Student: The target is a DUF2249 domain-containing protein from Raineyella: MSNSTGCRCGEHNETTVPSINVLDIPHAVRHGAVIGAITQLPVGGELDVVAPHNPLPMMAQLEDLAPGQFARTYLTEGPEQWTVRFTRV

The starting nanobody is: EVQLLESGGGEVQPGGSLRLSCAASGFSVSTSIMHWYRQAPGKQREWVSTIFSERLIEYASSVKGRFTISRDNAKNTLYLQMSSLRAEDTAVYYCAKDEWDDPDSDPEFYWGQGTLVTVKP

Folding the sequences together gives this model.
């Protein structure tokens, strides 16, 4: 059977937000790598961070480094998996 | 020694309000990351709210707009003002002090004993 379907599933005029799972990053460099990824975002840029714990200490560090520059939205609130969308404002 | 003592729980009608208190000793609430958690019967303990500073406060989506976390530094006390209470808010509410001092380790908390909030059907 030669031809696959001509279905255009999922084709929309939407930009997908990049996502990182902190467990994919070696523990020794995890915190710094995630902070670096968020702080390099341009204004209006978004990044989803997936973690096994509520990433509250990271949020505190971001507020110290760049007060008021990042909005946060919880997409998944645990208990086993947490997802927070960071938006540079 | 770190101690946390919750109070202010009780029975309340739907739509009602309660203010929970967490009297802390052995540390300063004003310089600590403080949490409220809750545990409904038969469920896992769930995060409710965190205060990092007066400028950085986060809420679980289920309580945002209805609950307000605050603290009184002179009394070394953390508060949770709950309004528009619903049956699903019935739980034991716990105060917690965040002990995460190493960014490469899992979080640790000190927990209070809890205070029961019952929202009547």
């Amino acid at each position: 059977m030669s031809n696959s379907t001509g279905c255009r599933c999922g084709e929309h005029n939407e930009t997908t937000v990049p996502s990182i799972n902190v467990l994919d990053i070696p523990h020794a460099v995890r915190h710094g790598a995630v902070i670096g990824a968020i702080t390099q975002l341009p204004v209006g840029g978004e990044l989803d961070v997936v973690a096994p714990h509520n990433p509250l200490p990271m949020m505190a560090q971001l507020e110290d480094l760049a007060p008021g520059q990042f909005a946060r939205t919880y997409l998944t609130e645990g208990p086993e998996q947490w997802t927070v969308r960071f938006t540079r404002v | 020694e770190v101690q946390l003592l919750e109070s202010g729980g009780g029975e309340v009608q739907p739509g009602g309000s309660l203010r929970l208190s967490c009297a802390a000793s052995g540390f300063s609430v004003s310089t600590s990351i403080m949490h409220w958690y809750r545990q409904a019967p038969g469920k896992q303990r769930e995060w409710v709210s965190t205060i990092f500073s007066e400028r950085l406060i986060e809420y679980a989506s289920s309580v945002k707009g209805r609950f307000t976390i605050s603290r009184d530094n002179a009394k070394n006390t953390l508060y949770l003002q709950m309004s528009s209470l619903r049956a699903e808010d019935t739980a034991v509410y716990y105060c917690a002090k965040d002990e995460w001092d190493d960014p490469d380790s899992d979080p640790e908390f000190y927990w209070g004993q809890g205070t029961l909030v019952t929202v009547k059907p």

Every structure and outcome here is predicted, and none is measured.

Do the binder mutations L56E and S105A together make the modelled association less stable?

Tutor: Yes, it is predicted to be less stable. Binder L56, in CDR2, rests against target E63, while S105 in CDR3 has no steady contact. A glutamate might repel E63, but the variant cannot be placed reliably, and neither mutation can be blamed alone.

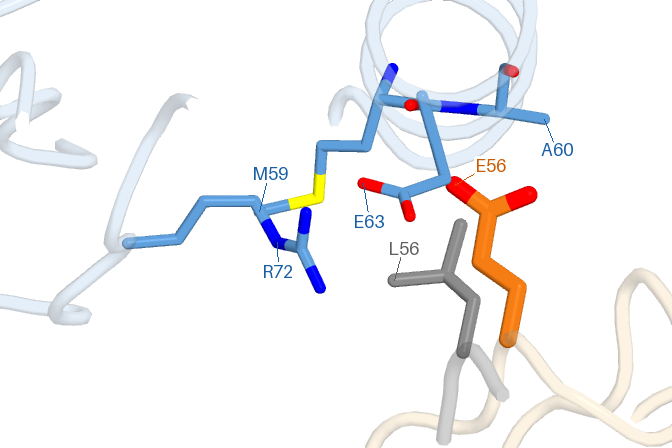
Binder L56E is shown with target M59, A60, E63 and R72, with the old side chain gray, the new one orange and target residues blue. These views use one predicted model apiece and draw its polar contacts as dashes; the text counts only contacts that most of the models share.

Student: If we make R55L and L56Q, do we lose predicted affinity?

Tutor: Yes, computed affinity falls. In the binder's CDR2, R55 forms a salt bridge with target E63, which binder L56 also touches. Losing that charge pair is a plausible cause, though two residues change and the new binding geometry is uncertain.

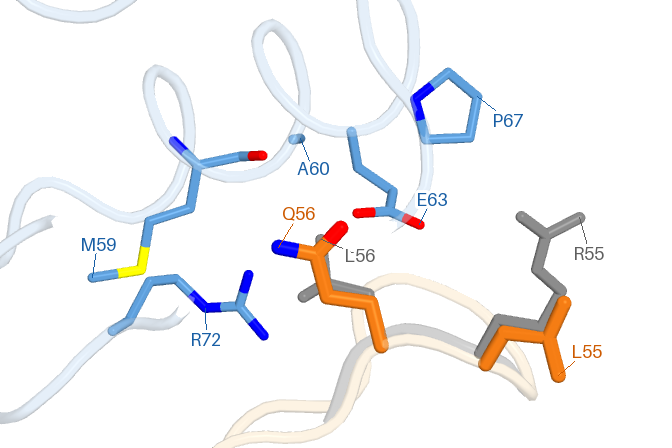
Binder R55L and L56Q are overlaid on the earlier pose, beside target M59, A60, E63, P67 and R72.

Student: Does E58D cost us anything in modelled binding?

Tutor: Yes, binding is expected to weaken. Binder E58, in CDR2, lies against target R72 and Y74 and forms a salt bridge with R72. Aspartate keeps the charge but is one carbon shorter, so reach may matter, although no reliable pose confirms this.

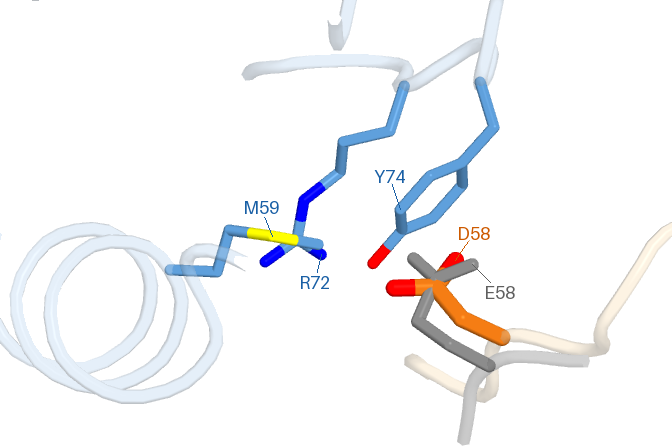
Binder E58D is shown with target M59, R72 and Y74.

Student: Does L56Y make the predicted association less stable?

Tutor: No, computed stability is about the same. Tyrosine keeps the contact with target E63, adds M59 and R72, and hydrogen bonds to R72. Binder E58 also reaches target M59. These extra contacts bring no clear benefit, so the start remains the best design so far.

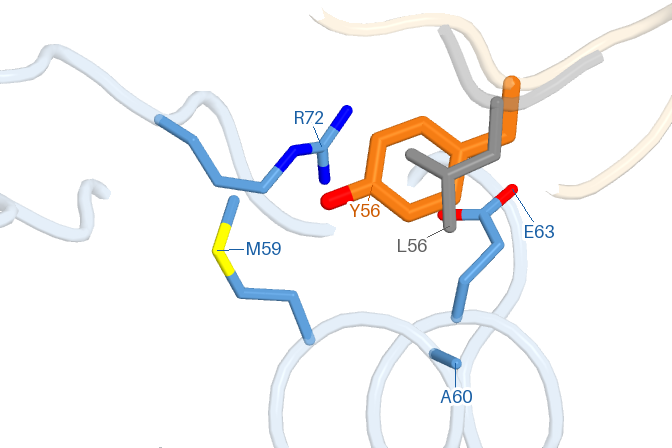
Binder L56Y is shown with target M59, A60, E63 and R72.

Student: If we make F52V, do we lose computed affinity?

Tutor: No, we gain a great deal of predicted affinity. Phenylalanine at this CDR2 position touches L56 and A60 on a target helix, whereas valine touches only target L56. Perhaps the smaller hydrophobic side chain lets the helix sit more comfortably against the binder. F52V is carried forward.

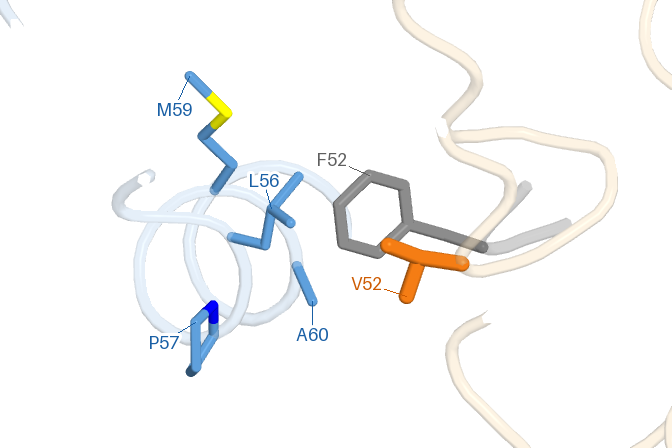
Binder F52V is shown with target L56, P57, M59 and A60.

Student: Does D106P cost any predicted binding?

Tutor: There is no cost; modelled binding holds. Binder D106 in CDR3 leans on target H53, which proline only grazes. That packing seems dispensable here, but with no gain, D106 stays.

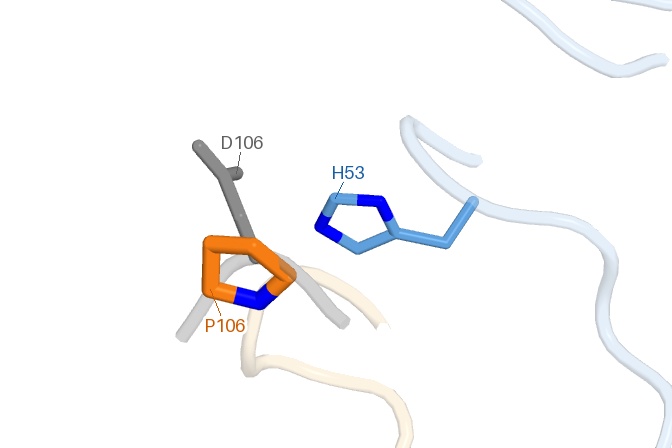
Binder D106P is shown with target H53.

Student: Do L56H and D104E destabilize the modelled complex?

Tutor: Yes, association is predicted to be less stable. Binder L56 now sits against target M59 and A60, as does histidine. In CDR3, glutamate keeps D104's salt bridge to target R30 and its contact with H27, but loses the hydrogen bond to H27. Either that loss or histidine's greater polarity could be responsible.

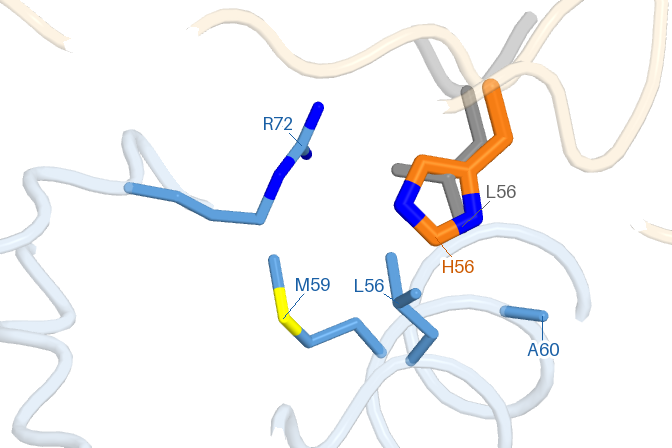
Binder L56H is shown with target L56, M59, A60 and R72.

Student: With E99D and D101K, do we lose predicted affinity?

Tutor: No, computed affinity rises. Neither CDR3 position touches the target steadily, before or after, so contacts do not explain it. The pair makes the loop less negative and might alter its shape. Both mutations join F52V in the best design so far.

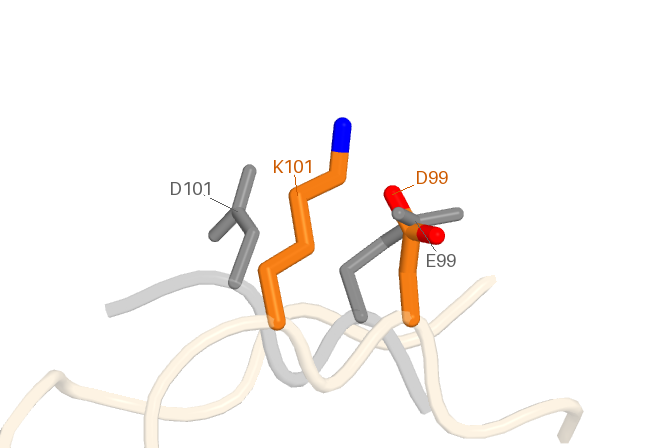
Binder E99D and D101K are shown, with no target residue close enough to draw.

Student: On this background, does D106P cost any modelled binding?

Tutor: No, predicted binding holds. Binder D106 here both touches target H53 and hydrogen bonds to it, and proline keeps only the touch. Its rigidity may offset the lost bond, or the bond may matter little. We keep D106.

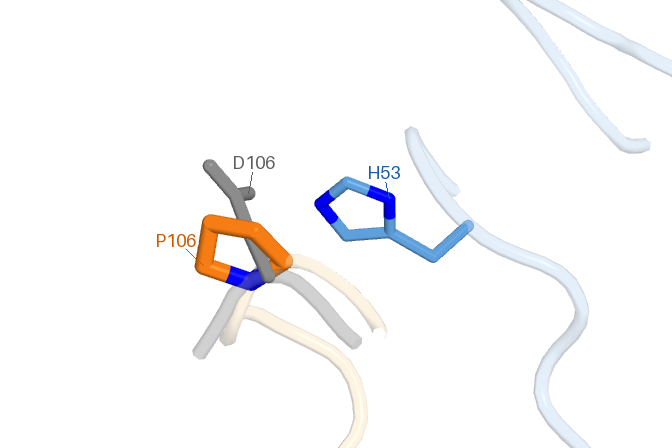
Binder D106P is shown beside target H53.

Student: Does combining W100L with D106P make the computed association less stable?

Tutor: No, predicted stability is about the same. In CDR3, leucine meets target P57 just as tryptophan does, while proline again gives up the hydrogen bond to target H53. A smaller hydrophobic group appears sufficient against P57. Neither mutation is kept.

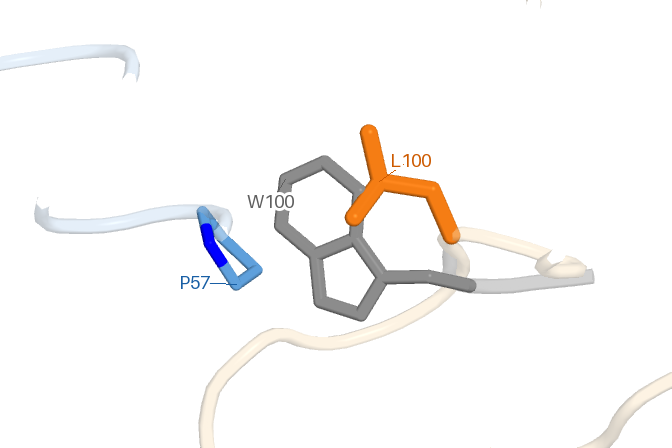
Binder W100L is shown with target P57.

Student: If we make T50M, do we lose modelled affinity?

Tutor: Yes, predicted affinity falls sharply. Both side chains contact target L56 from CDR2, but with methionine, binder E58 loses its contact with target M59. The longer side chain probably crowds a tight spot and disturbs the packing nearby.

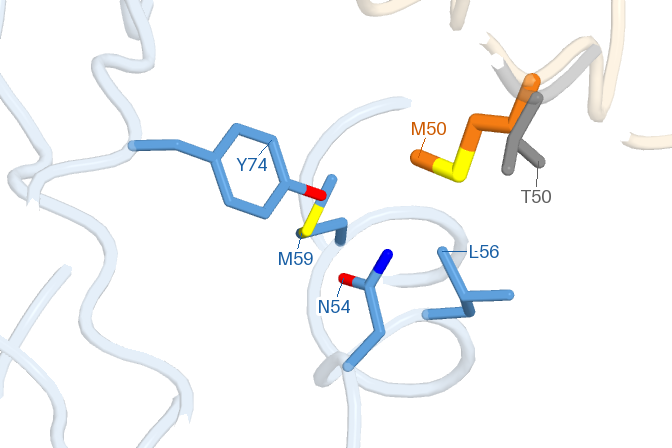
Binder T50M is shown with target N54, L56, M59 and Y74.

Student: Does D104Q cost us anything in computed binding?

Tutor: No, binding is expected to hold. Binder D104 touches target H27 and hydrogen bonds to it, while glutamine has no steady partner. That bond therefore seems inessential, which casts some suspicion on histidine in the earlier step with L56H and D104E. D104 stays.

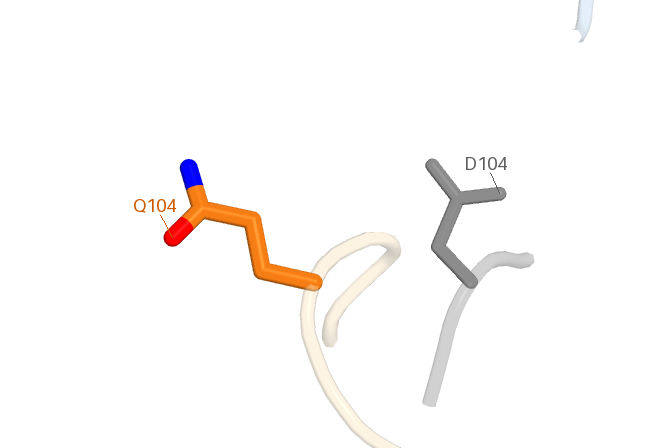
Binder D104Q is shown with the old binder overlaid on the new pose and no target residue close enough to draw.

Student: Does L56W make the modelled association less stable?

Tutor: Yes, predicted stability drops. Tryptophan meets target M59, A60 and R72, as leucine does, but binder E58 loses target M59 and binder D104 loses its hydrogen bond to target H27. Since tyrosine is tolerated on the starting background, the trouble may be the larger double ring or the changed surroundings.

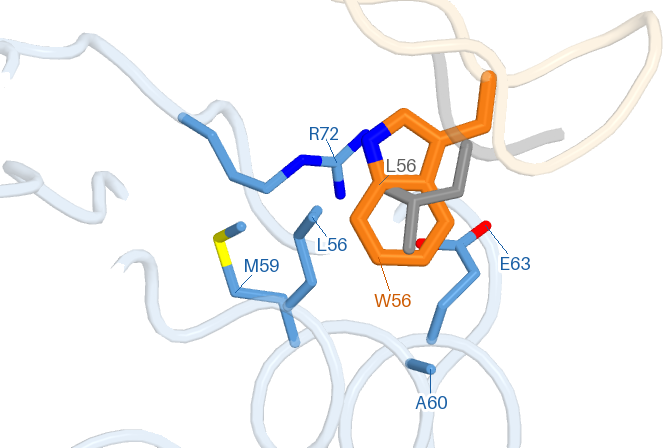
Binder L56W is shown with target L56, M59, A60, E63 and R72.

Student: If we make D98S, do we lose predicted affinity?

Tutor: No, we gain computed affinity. Neither residue at this CDR3 position contacts the target steadily. However, binder W100 now reaches target L56, while binder D104 loses its hydrogen bond to target H27. Removing the charge may let the loop settle differently. D98S joins the best design so far.

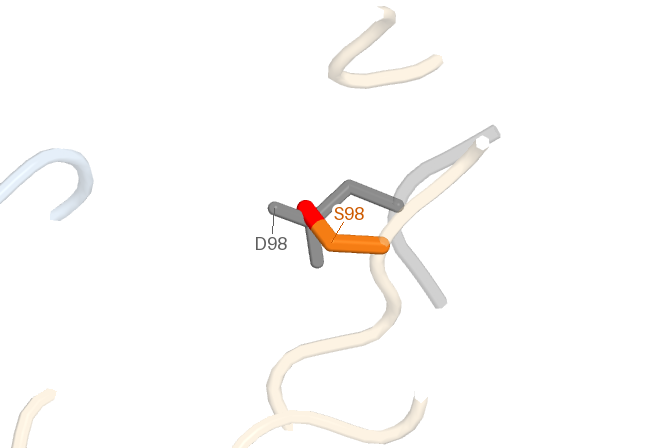
Binder D98S is shown, with no target residue close enough to draw.

Student: Do E58Q and P107I cost any modelled binding?

Tutor: Yes, the predicted loss is large. Glutamine still touches target M59 and Y74 but loses E58's packing and salt bridge with R72. In CDR3, isoleucine touches target H53 as proline does, though binder D106 stops packing there. Binder D104 gains a hydrogen bond to target H27 and a salt bridge to R30, without rescuing the design. The lost R72 pairing is a likely cause, consistent with E58D, but this step does not isolate it.

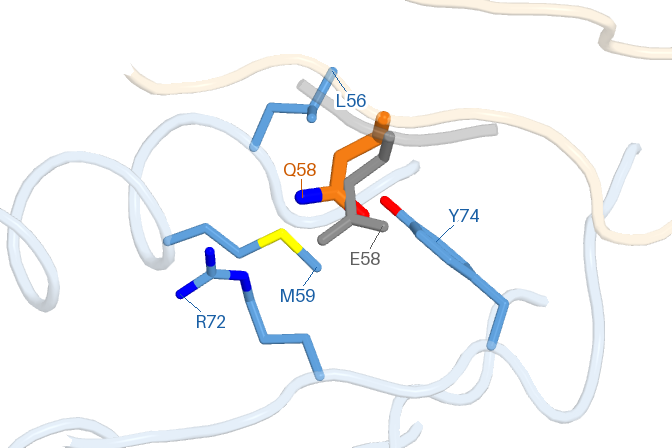
Binder E58Q is shown with target L56, M59, R72 and Y74.

Student: Does V52I make the computed association less stable?

Tutor: No, predicted stability is about the same. Both branched side chains rest on target L56, so there seems to be room for one more carbon but no reward for it. Valine stays.

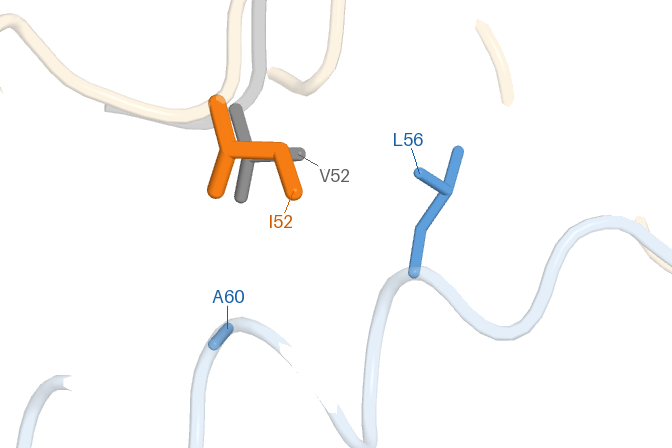
Binder V52I is shown with target L56 and A60.

Student: With S105Y, do we lose modelled affinity?

Tutor: No, predicted affinity is kept. Binder S105 only brushes target H53, whereas tyrosine lies against target H27. The new contact apparently adds little, and serine stays.

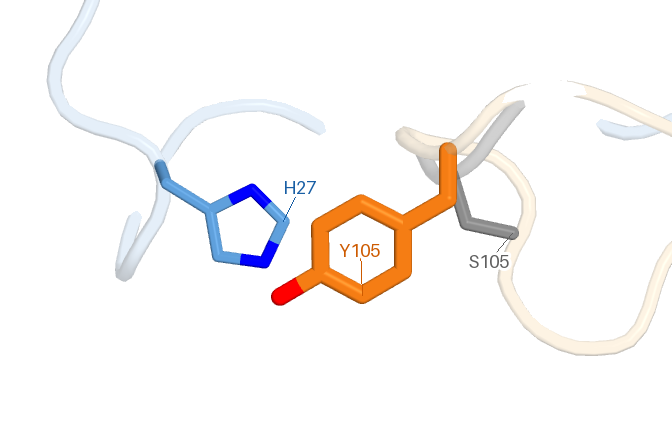
Binder S105Y is shown with target H27.

Student: Do P103M and P107K cost any computed binding?

Tutor: Yes, predicted binding weakens. In CDR3, P103 touches target H31 and P57, while methionine touches V22, H31, V34 and M58. Lysine gives up P107's contact with target H53 and only grazes N54. Binder D104 gains bonds to target H27 and R30, but packing is lost between binder E58 and target R72, and between target H53 and both binder W100 and D106. Replacing two prolines may loosen the loop, though their effects cannot be separated.

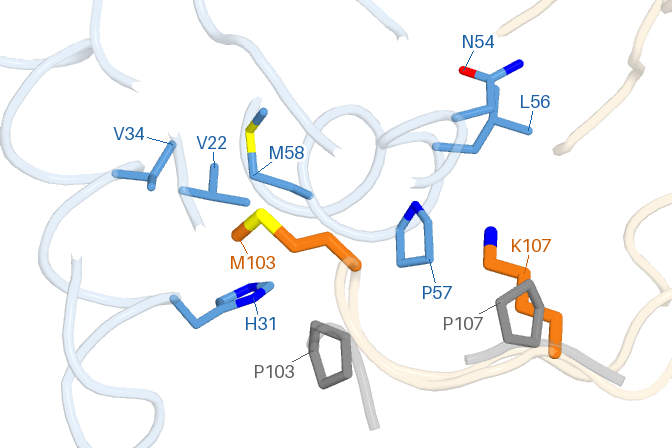
Binder P103M and P107K are shown with target V22, H31, V34, N54, L56, P57 and M58.

Student: Which design is best overall?

Tutor: The one carrying F52V, D98S, E99D and D101K. It is predicted to bind far better than the start, and its interface is modelled with confidence.

Its sequence is: EVQLLESGGGEVQPGGSLRLSCAASGFSVSTSIMHWYRQAPGKQREWVSTIVSERLIEYASSVKGRFTISRDNAKNTLYLQMSSLRAEDTAVYYCAKSDWKDPDSDPEFYWGQGTLVTVKP

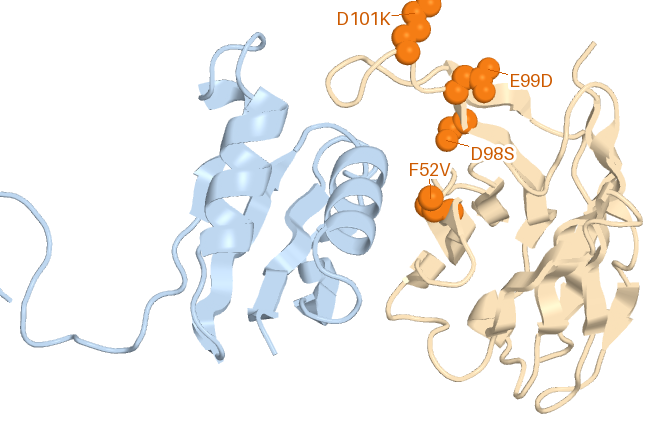
The whole final complex is shown with the target pale blue, the binder pale orange and the side chains from F52V, D98S, E99D and D101K as orange spheres.

Student: What does this target want from a binder?

Tutor: The predictions favor compact side chains around target L56, which binder I33, T50 and V52 all touch. Threonine suits position 50 and valine or isoleucine suits 52, while methionine at 50 and phenylalanine at 52 fare much worse. They also favor glutamate at binder 58, with the charge and reach to pair with target R72. Leucine suits binder 56, where tryptophan is best avoided. Binder R55, paired with target D64 in the final model, seems worth keeping, though that evidence comes from a double mutation.

In the framework, W47 lies against target Y74, E77 and W82, and binder S61 hydrogen bonds to target E77, but no step tests either.

In CDR3, the predictions favor a less acidic loop, with S98 and the D99 and K101 pair. Tryptophan or leucine at 100 can cover target P57, and the polar contacts of binder D104 and D106 look optional. Keeping binder P103 and P107 is the cautious choice, since the double mutations that replace them fare worse. Throughout, fit appears to matter more than extra contacts.